# A nanobody interface with an anti-sigma factor antagonist

The target, an anti-sigma factor antagonist from Alphaproteobacteria: MDWTEDARDGAIIAAPNGKIDESSAQDFGTKLEAAVERAAEAAAKLVVDCSGISYMSSRGLRALTLAKRKADGAGVKIMLAAPNGIVREILAISRYDKLFGVTDTVEGALAA

The starting binder, a 123-residue nanobody (VHH): DVQLVESGGGLVQPGGSLRLSCAASGRSISSYATGWFRQAPGKEREFIGAINWSGRPAYYALSEKGRFTISRDNSKNTLYLQMNSLRPEDTAVYYCAAGVYAGGRGRIFVDYWGQGTLVTVSS

Structure prediction before any mutation:
């Protein structure tokens, strides 16, 4: 799993690329939590650009839950942007779309 | 869900002090960044400040630096606002908030609001 970050419009934009499966979920979680810390220090929101995520396992969802808890305590809003159809359905079935703001595009998450 | 109830508002003379309380129920206040807002008559709601899960300042937009202190007591599930050296312009409805988030572009989002408590500063 690859990871890129950018900062613009008062947000940190993290763009993981690949599968979030049992082998990559720990790395995903570690990078998410570090991004939350950077967002807190910058008084920024964290936008996770999901357009490069092809699949999300249950361990990947757990990593999102832990990052959400850290973000809530730190006062960082996390937005999930541009999930594909598979990932969007996974988020909806697991009710993660109720825990996070989910948008169709990164631009939508920035404006939110 | 968390429910928030403010208390401690009332009439106070200029130069006086007041401590507002915000009792939370449903969930632990320590799960959120929590804080205070106020709204003076005819004005927009103004962010006072917030503290994170550890009790440190989360994202201060300090309108009255040095006069107001935010604290909490996790064992009582209660957030406090200590206000000192009060002035007539501090007259407002004061709101407790939980789930206080920086939203970029200087925006602050709030998931849960209290009902508000009125503070009047007048001779």
């Amino acid at each position: 799993m690859d990871w890129t970050e950018d900062a613009r419009d008062g947000a940190i934009i993290a763009a993981p690329n690949g599968k979030i499966d049992e082998s990559s979920a720990q790395d995903f979680g570690t990078k998410l939590e570090a991004a939350v810390e950077r967002a807190a220090e910058a008084a920024a929101k964290l936008v996770v650009d999901c357009s490069g995520i092809s699949y999300m396992s249950s361990r990947g969802l757990r990593a999102l839950t832990l990052a959400k808890r850290k973000a809530d305590g730190a006062g960082v809003k996390i937005m999930l942007a541009a999930p594909n159809g598979i990932v969007r359905e996974i988020l909806a079935i697991s009710r993660y779309d109720k825990l996070f703001g989910v948008t169709d595009t990164v631009e939508g998450a920035l404006a939110a | 869900d968390v429910q928030l109830v403010e208390s401690g508002g009332g009439l106070v003379q200029p130069g006086g002090s007041l401590r507002l309380s915000c009792a939370a129920s449903g969930r632990s206040i320590s799960s959120y960044a929590t804080g205070w807002f106020r709204q003076a008559p005819g004005k927009e709601r103004e962010f006072i400040g917030a503290i994170n899960w550890s009790g440190r300042p989360a994202y201060y937009a300090l309108s009255e630096k040095g006069r107001f202190t935010i604290s909490r007591d996790n064992s009582k599930n209660t957030l406090y606002l200590q206000m000192n050296s009060l002035r007539p312009e501090d007259t407002a409805v004061y709101y407790c908030a939980a789930g206080v988030y920086a939203g970029g572009r200087g925006r602050i989002f709030v998931d849960y609001w209290g009902q508000g408590t009125l503070v009047t500063v007048s001779s």

The site centred on the target's Asp72 to Lys77, where a helix ended and turned into a strand. Nearby lay the target's Ala43, Lys45, Asp9 and C-terminal Ala112. The nanobody reached this surface with its three binding loops, CDR1, CDR2 and CDR3. Numbering is sequential along each chain and follows no antibody scheme.

Every structure and outcome here was computed, and none was measured. Each round edited the incumbent, meaning the best binder so far, and edits were carried forward only if the variant scored above it.

## The loops around the helix end

Round 1 changed tryptophan 53 to histidine in CDR2. The tryptophan had rested against the target's Gly73, with a hydrogen bond joining their backbones. Computed binding went up, and the variant became the incumbent. His53 kept both contacts and added a side-chain hydrogen bond to the Gly73 backbone, while the binder's Tyr32 settled against the target's Asp72. Helix ends often expose unpaired backbone groups, which may explain why a smaller, polar ring suited this spot.

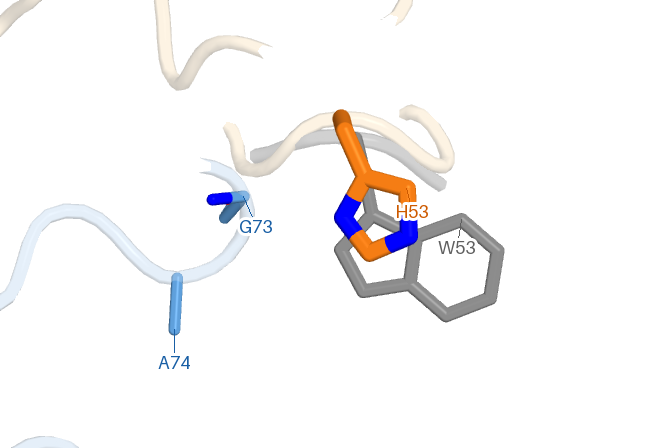
Tryptophan 53 to histidine, with the old side chain gray, the new one orange, and the target's Gly73 and Ala74 blue. The close-ups each come from a single predicted structure, whose polar contacts are dashed; only those that persist from model to model count as bonds in the text.

Round 2 changed valine 100 to glutamine in CDR3, where the valine had only grazed the target's Gly75. The variant scored far below the incumbent. No reliable bound arrangement emerged, and so faint a contact could not explain the loss. The branched valine may have helped shape the loop.

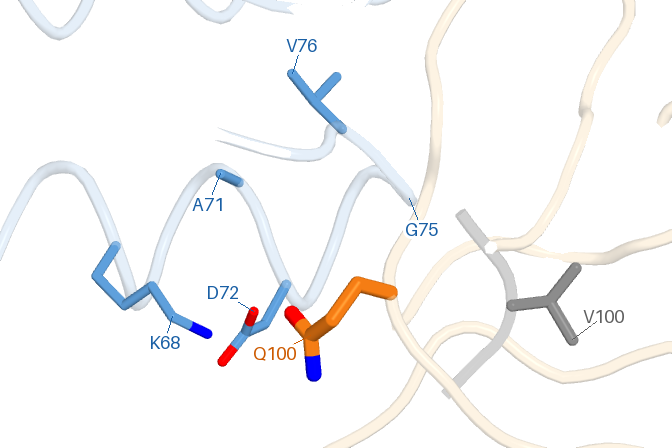
Valine 100 to glutamine, overlaid on the earlier pose near the target's Asp72, Gly75 and Val76.

Round 3 changed tyrosine 101 to phenylalanine. This CDR3 tyrosine had hydrogen-bonded to the target's Asp72 and lain across Asp72, Gly75, Val76 and Lys77. Computed binding went down sharply, and the binder could not be placed with confidence. Phenylalanine lacks only the hydroxyl, so the bond to Asp72 was probably an important anchor.

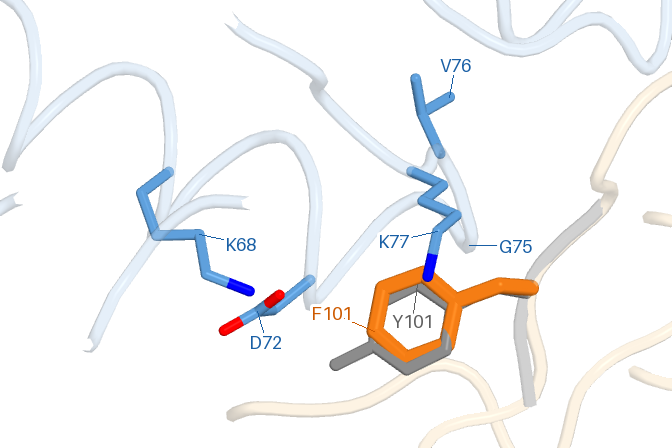
Tyrosine 101 to phenylalanine beside the target's Asp72, Gly75, Val76 and Lys77.

Round 4 changed alanine 33 to leucine in CDR1, at a backbone hydrogen bond with the target's Asp72. This design scored below the incumbent. The bond survived, and the leucine also pressed against the target's Ala74 and Gly75. The extra bulk may have crowded a place where the two backbones needed to approach closely.

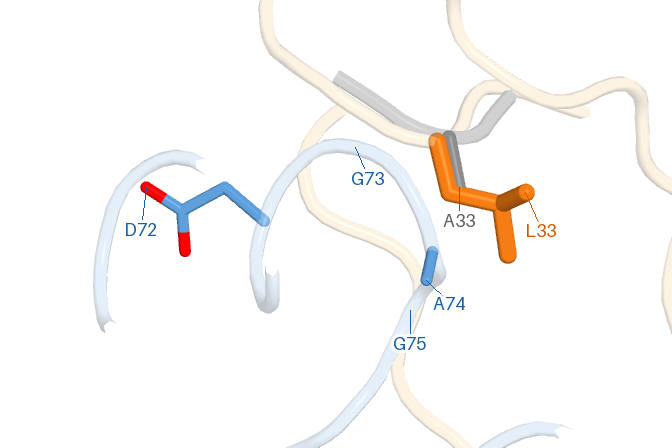
Alanine 33 to leucine facing the target's Asp72 through Gly75.

Round 5 changed asparagine 52 to lysine in CDR2. The asparagine had brushed the target's Gly73 and Ala74. Computed binding held about level, so the incumbent stayed. Lys52 leaned on Ala74 but formed no salt bridge, and its charge apparently had little to offer there.

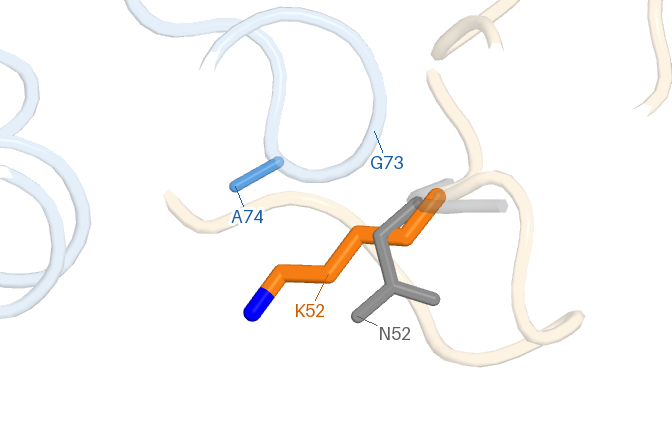
Asparagine 52 to lysine near the target's Gly73 and Ala74.

Round 6 changed tyrosine 101 to aspartate, replacing the residue that spanned the target's Asp72 and Gly75 to Lys77. The result scored far below the incumbent and had no dependable pose. Losing the ring and bringing a negative charge near Asp72 were both plausible causes.

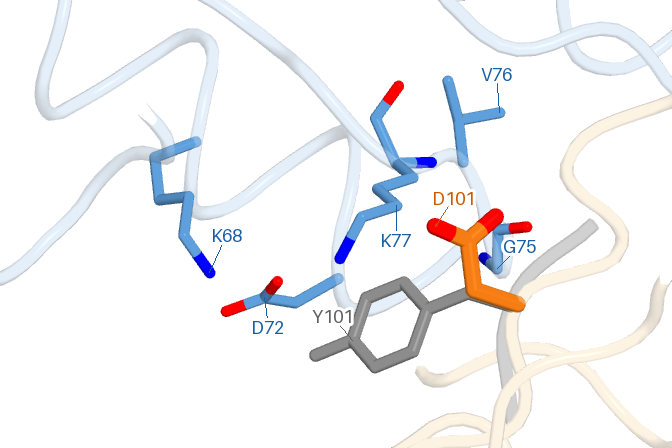
Tyrosine 101 to aspartate, overlaid on the earlier pose by the target's Asp72 and Gly75 through Lys77.

## CDR2, CDR3 and the flank by Ala43 and Lys45 of the target

Round 7 changed glycine 104 to leucine in CDR3. The glycine had lightly touched the target's Gly10, Ala43 and Lys45. Computed binding dropped steeply, leaving the binder's placement uncertain. Glycine fits tight spaces and permits unusual backbone angles, and the loop may have needed either property.

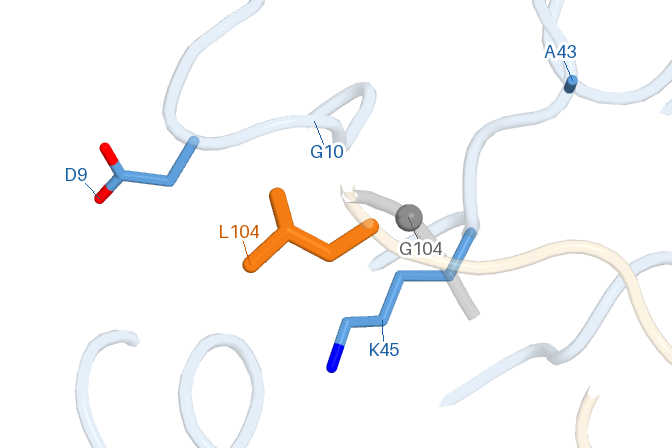
Glycine 104 to leucine among the target's Asp9, Gly10, Ala43 and Lys45.

Round 8 paired histidine 53 to tryptophan with glycine 103 to asparagine. The histidine had held the target's Gly73 through packing and hydrogen bonds, while the CDR3 glycine had skimmed the target's Lys45. The pair scored far below the incumbent, with no trustworthy pose. Restoring tryptophan undid the earlier gain, but the starting design had tolerated that residue, so Asn103 probably did harm of its own.

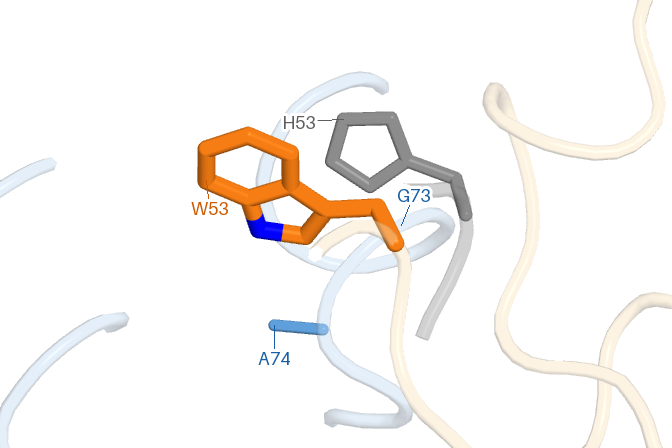
Histidine 53 to tryptophan beside the target's Gly73 and Ala74.

Round 9 combined tyrosine 101 to aspartate with glycine 103 to glutamine. The tyrosine had bonded to the target's Asp72 and covered the adjoining turn, and the glycine had just reached the target's Lys45. Computed binding went far down, and no clear pose was found. Asp101 had done the same alone, so the glutamine's effect could not be read.

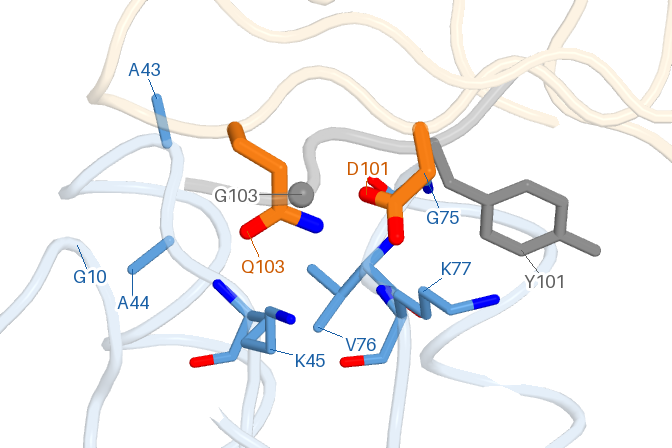
Tyrosine 101 to aspartate and glycine 103 to glutamine, overlaid on the earlier pose near the target's Ala43, Lys45, Gly75 and Lys77.

Round 10 changed tyrosine 59 to histidine in CDR2. In the incumbent, this tyrosine lay against the target's Ala40 and Glu41. The two designs scored about alike, and the edit was not kept. His59 made only glancing contact with the target's Ala43, while the binder's Arg105 gained a salt bridge to the target's Asp9. Either the tyrosine's packing mattered little or the bridge offset its loss.

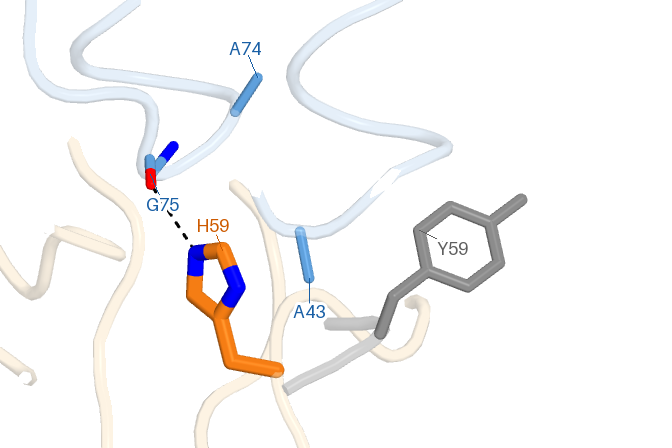
Tyrosine 59 to histidine, with the old binder overlaid on the new pose near the target's Ala43, Ala74 and Gly75.

## CDR3 along the target's strands and C-terminus

Round 11 changed arginine 107 to tyrosine. The arginine had hydrogen-bonded to the backbone of the target's Ala111 and Ala112, despite sitting near the target's similarly charged Lys45. The variant scored far below the incumbent and lacked a convincing pose. Arginine's long reach and hydrogen bonds seemingly outweighed any repulsion.

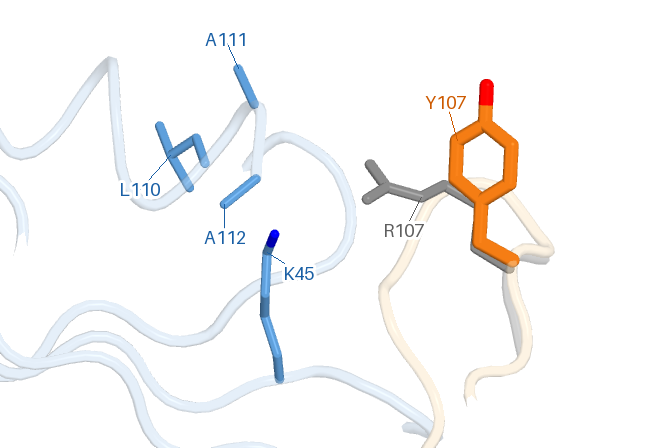
Arginine 107 to tyrosine near the target's Lys45, Ala111 and Ala112.

Round 12 joined alanine 102 to phenylalanine with phenylalanine 109 to glutamate. Ala102 had touched the target's Ala43 and shared a backbone hydrogen bond with its Gly75, while Phe109 had scarcely reached the target's Ala112. Computed binding went up, and both edits entered the incumbent.

Phe102 kept the alanine's contacts and added packing against Gly75. Glu109 lay against the target's Lys77 and formed a salt bridge with it, although the binder's His53 lost its side-chain bond to the target's Gly73. Broader packing and charge pairing could each have helped, and this round did not separate them.

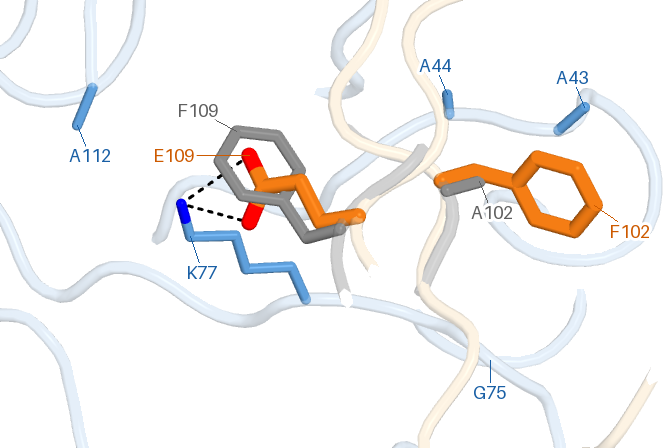
Alanine 102 to phenylalanine and phenylalanine 109 to glutamate, with the target's Ala43, Gly75, Lys77 and Ala112.

Round 13 changed glycine 103 to leucine, where contact with the target's Lys45 had been marginal. The variant scored far above the incumbent and replaced it. Leu103 nestled against the target's Lys77, and the binder's Gly104 gained a backbone hydrogen bond with the target's Ala43. Lysine has a long hydrocarbon stem, so leucine plausibly packed along it and steadied the loop. The polar residues tried here earlier would have been less suited to that role, though both came with other edits.

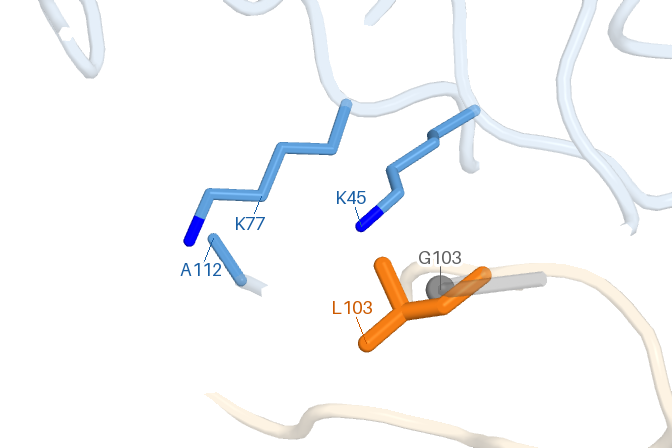
Glycine 103 to leucine among the target's Lys45, Lys77 and Ala112.

Round 14 changed glycine 104 to proline, at that backbone bond with the target's Ala43. Computed binding fell a long way. Pro104 contacted the target's Asp9, Gly10 and Lys45, but the bond vanished, and the binder's Arg105 no longer packed against Asp9. Proline has no backbone amide hydrogen and restricts the chain. As with leucine here, added bulk or lost flexibility was a likely cause.

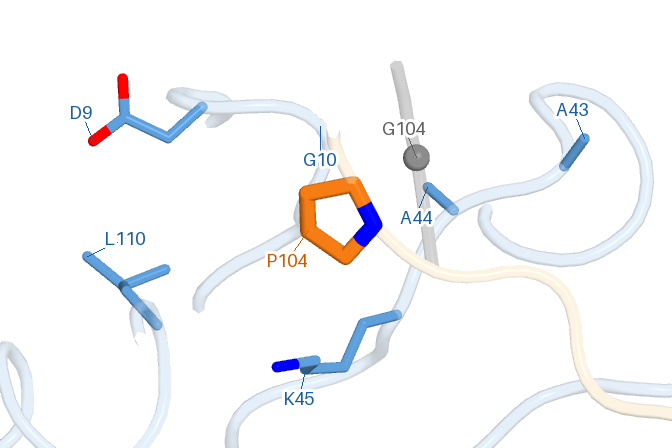
Glycine 104 to proline beside the target's Asp9, Gly10, Ala43 and Lys45.

## Across the target's Asp72 to Lys77 segment

Round 15 combined proline 57 to isoleucine in CDR2 with tyrosine 101 to glycine. The proline had made no consistent contact, whereas the tyrosine had engaged the target's Asp72 and Gly75 to Lys77. Together they scored far below the incumbent. Ile57 found no stable partner, Gly101 merely grazed Gly75, and the binder's Gly104 lost its bond to the target's Ala43. The earlier single edits made the missing tyrosine the likelier cause, though Ile57 was never tested alone.

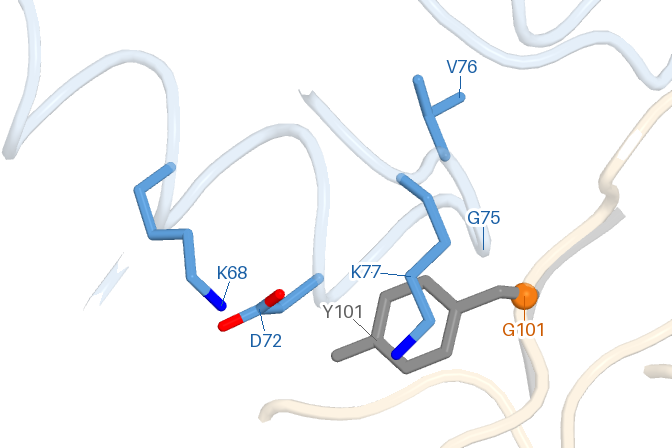
Tyrosine 101 to glycine beside the target's Asp72 and Gly75 through Lys77.

Round 16 changed glutamate 109 to tryptophan, at the salt bridge with the target's Lys77. Computed binding went down. Trp109 hardly met the lysine, suggesting that a complementary charge served this position better than a large ring.

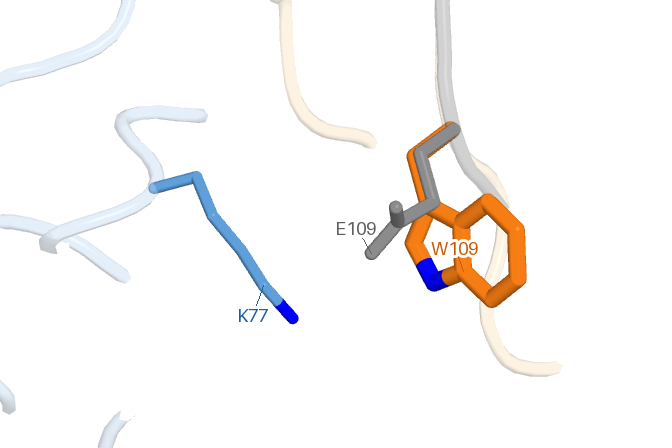
Glutamate 109 to tryptophan opposite the target's Lys77.

Round 17 paired tyrosine 101 to glycine with arginine 107 to proline. The tyrosine had bonded to the target's Asp72 and covered the turn, while the arginine had bonded to the target's Ala112 backbone near Lys45. The design scored far below the incumbent, and its pose was unresolved. Both edits removed hydrogen-bonding side chains, so either could have contributed.

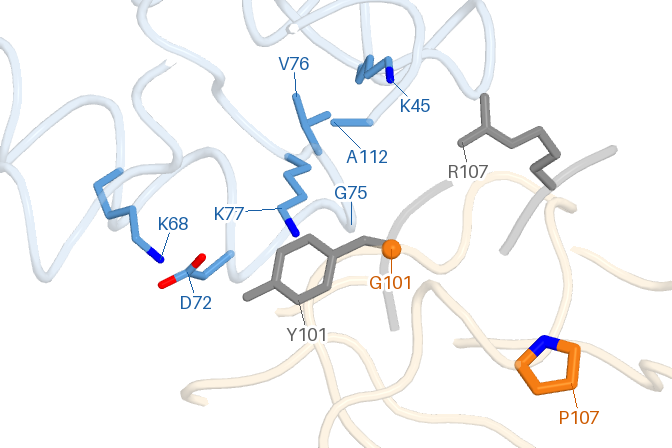
Tyrosine 101 to glycine and arginine 107 to proline, overlaid on the earlier pose near the target's Lys45, Asp72, Lys77 and Ala112.

Round 18 changed leucine 103 to tyrosine and glycine 104 to tryptophan. The leucine had rested on the target's Lys77, and the glycine had paired with the backbone of its Ala43. Computed binding went down heavily, with no credible pose. Adjacent large rings may have overfilled the space, consistent with the other replacements of Gly104, but their shares of the loss were unknown.

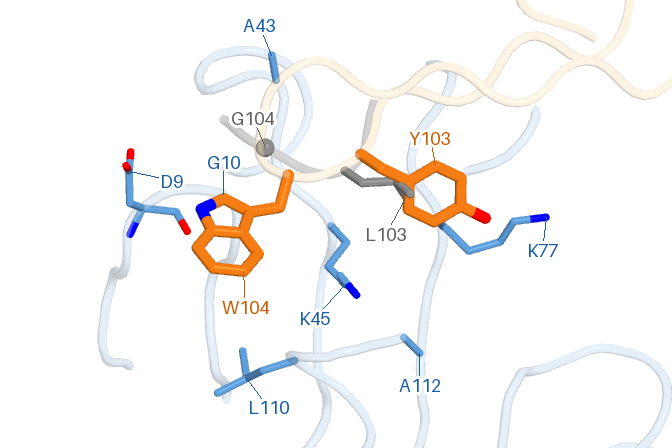
Leucine 103 to tyrosine and glycine 104 to tryptophan among the target's Asp9, Ala43, Lys45 and Lys77.

Round 19 changed alanine 33 to histidine, where the CDR1 backbone bonded to that of the target's Asp72. This variant scored far below the incumbent. Like leucine before it, His33 kept the bond and pressed on the target's Ala74 and Gly75. Added contact again accompanied a loss, which pointed to a preference for a small side chain.

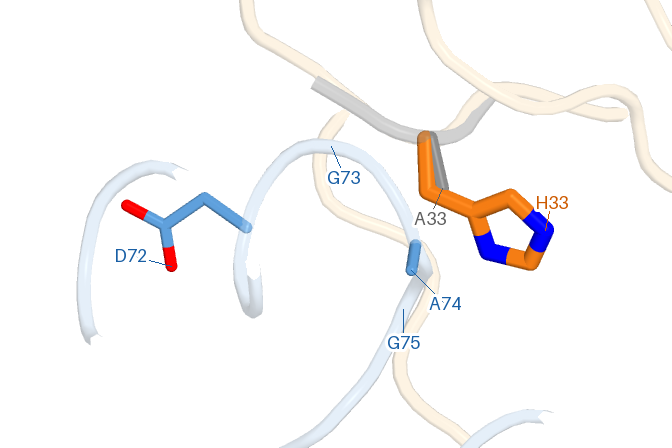
Alanine 33 to histidine facing the target's Asp72 through Gly75.

## The whole interface

The best design was the incumbent from round 13, which scored far above the start and had a confidently predicted interface. It carried tryptophan 53 to histidine, alanine 102 to phenylalanine, glycine 103 to leucine and phenylalanine 109 to glutamate.

Its sequence: DVQLVESGGGLVQPGGSLRLSCAASGRSISSYATGWFRQAPGKEREFIGAINHSGRPAYYALSEKGRFTISRDNSKNTLYLQMNSLRPEDTAVYYCAAGVYFLGRGRIEVDYWGQGTLVTVSS

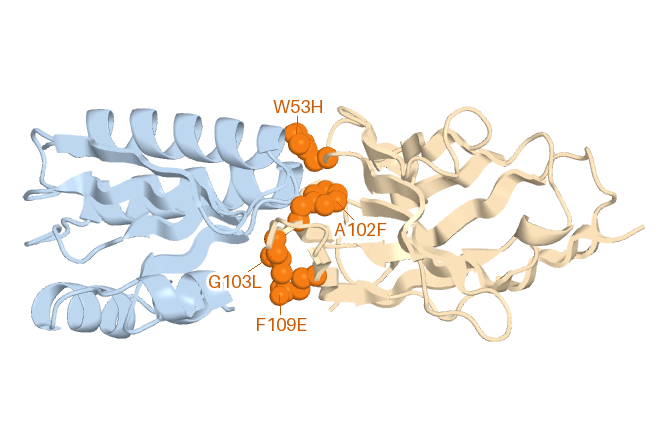
The final complex, with the target pale blue, the binder pale orange and the side chains that differ from the start as orange spheres.

The predictions favored a binder that met the target's helix end backbone to backbone, with Ser31 and His53 bonded to the target's Gly73 and a small Ala33 bonded to its Asp72. CDR3 supplied most of the side-chain contacts. There the predictions favored Tyr101, hydroxyl included, at the target's Asp72, an aliphatic Leu103 and an acidic Glu109 at its Lys77, and a flexible Gly104 at its Ala43. The binder's Arg107 reached the target's C-terminus, and Arg105, which was never edited, paired with the target's Asp9. An aromatic Phe102 fitted, though its separate benefit was untested.

The edits tried at binder positions 52 and 59 made little difference. For predicted binding, the changes to avoid were enlarging Ala33 or Gly104, replacing Tyr101 even with phenylalanine, putting glutamine in place of Val100, and giving up Arg107 or the salt bridge from Glu109.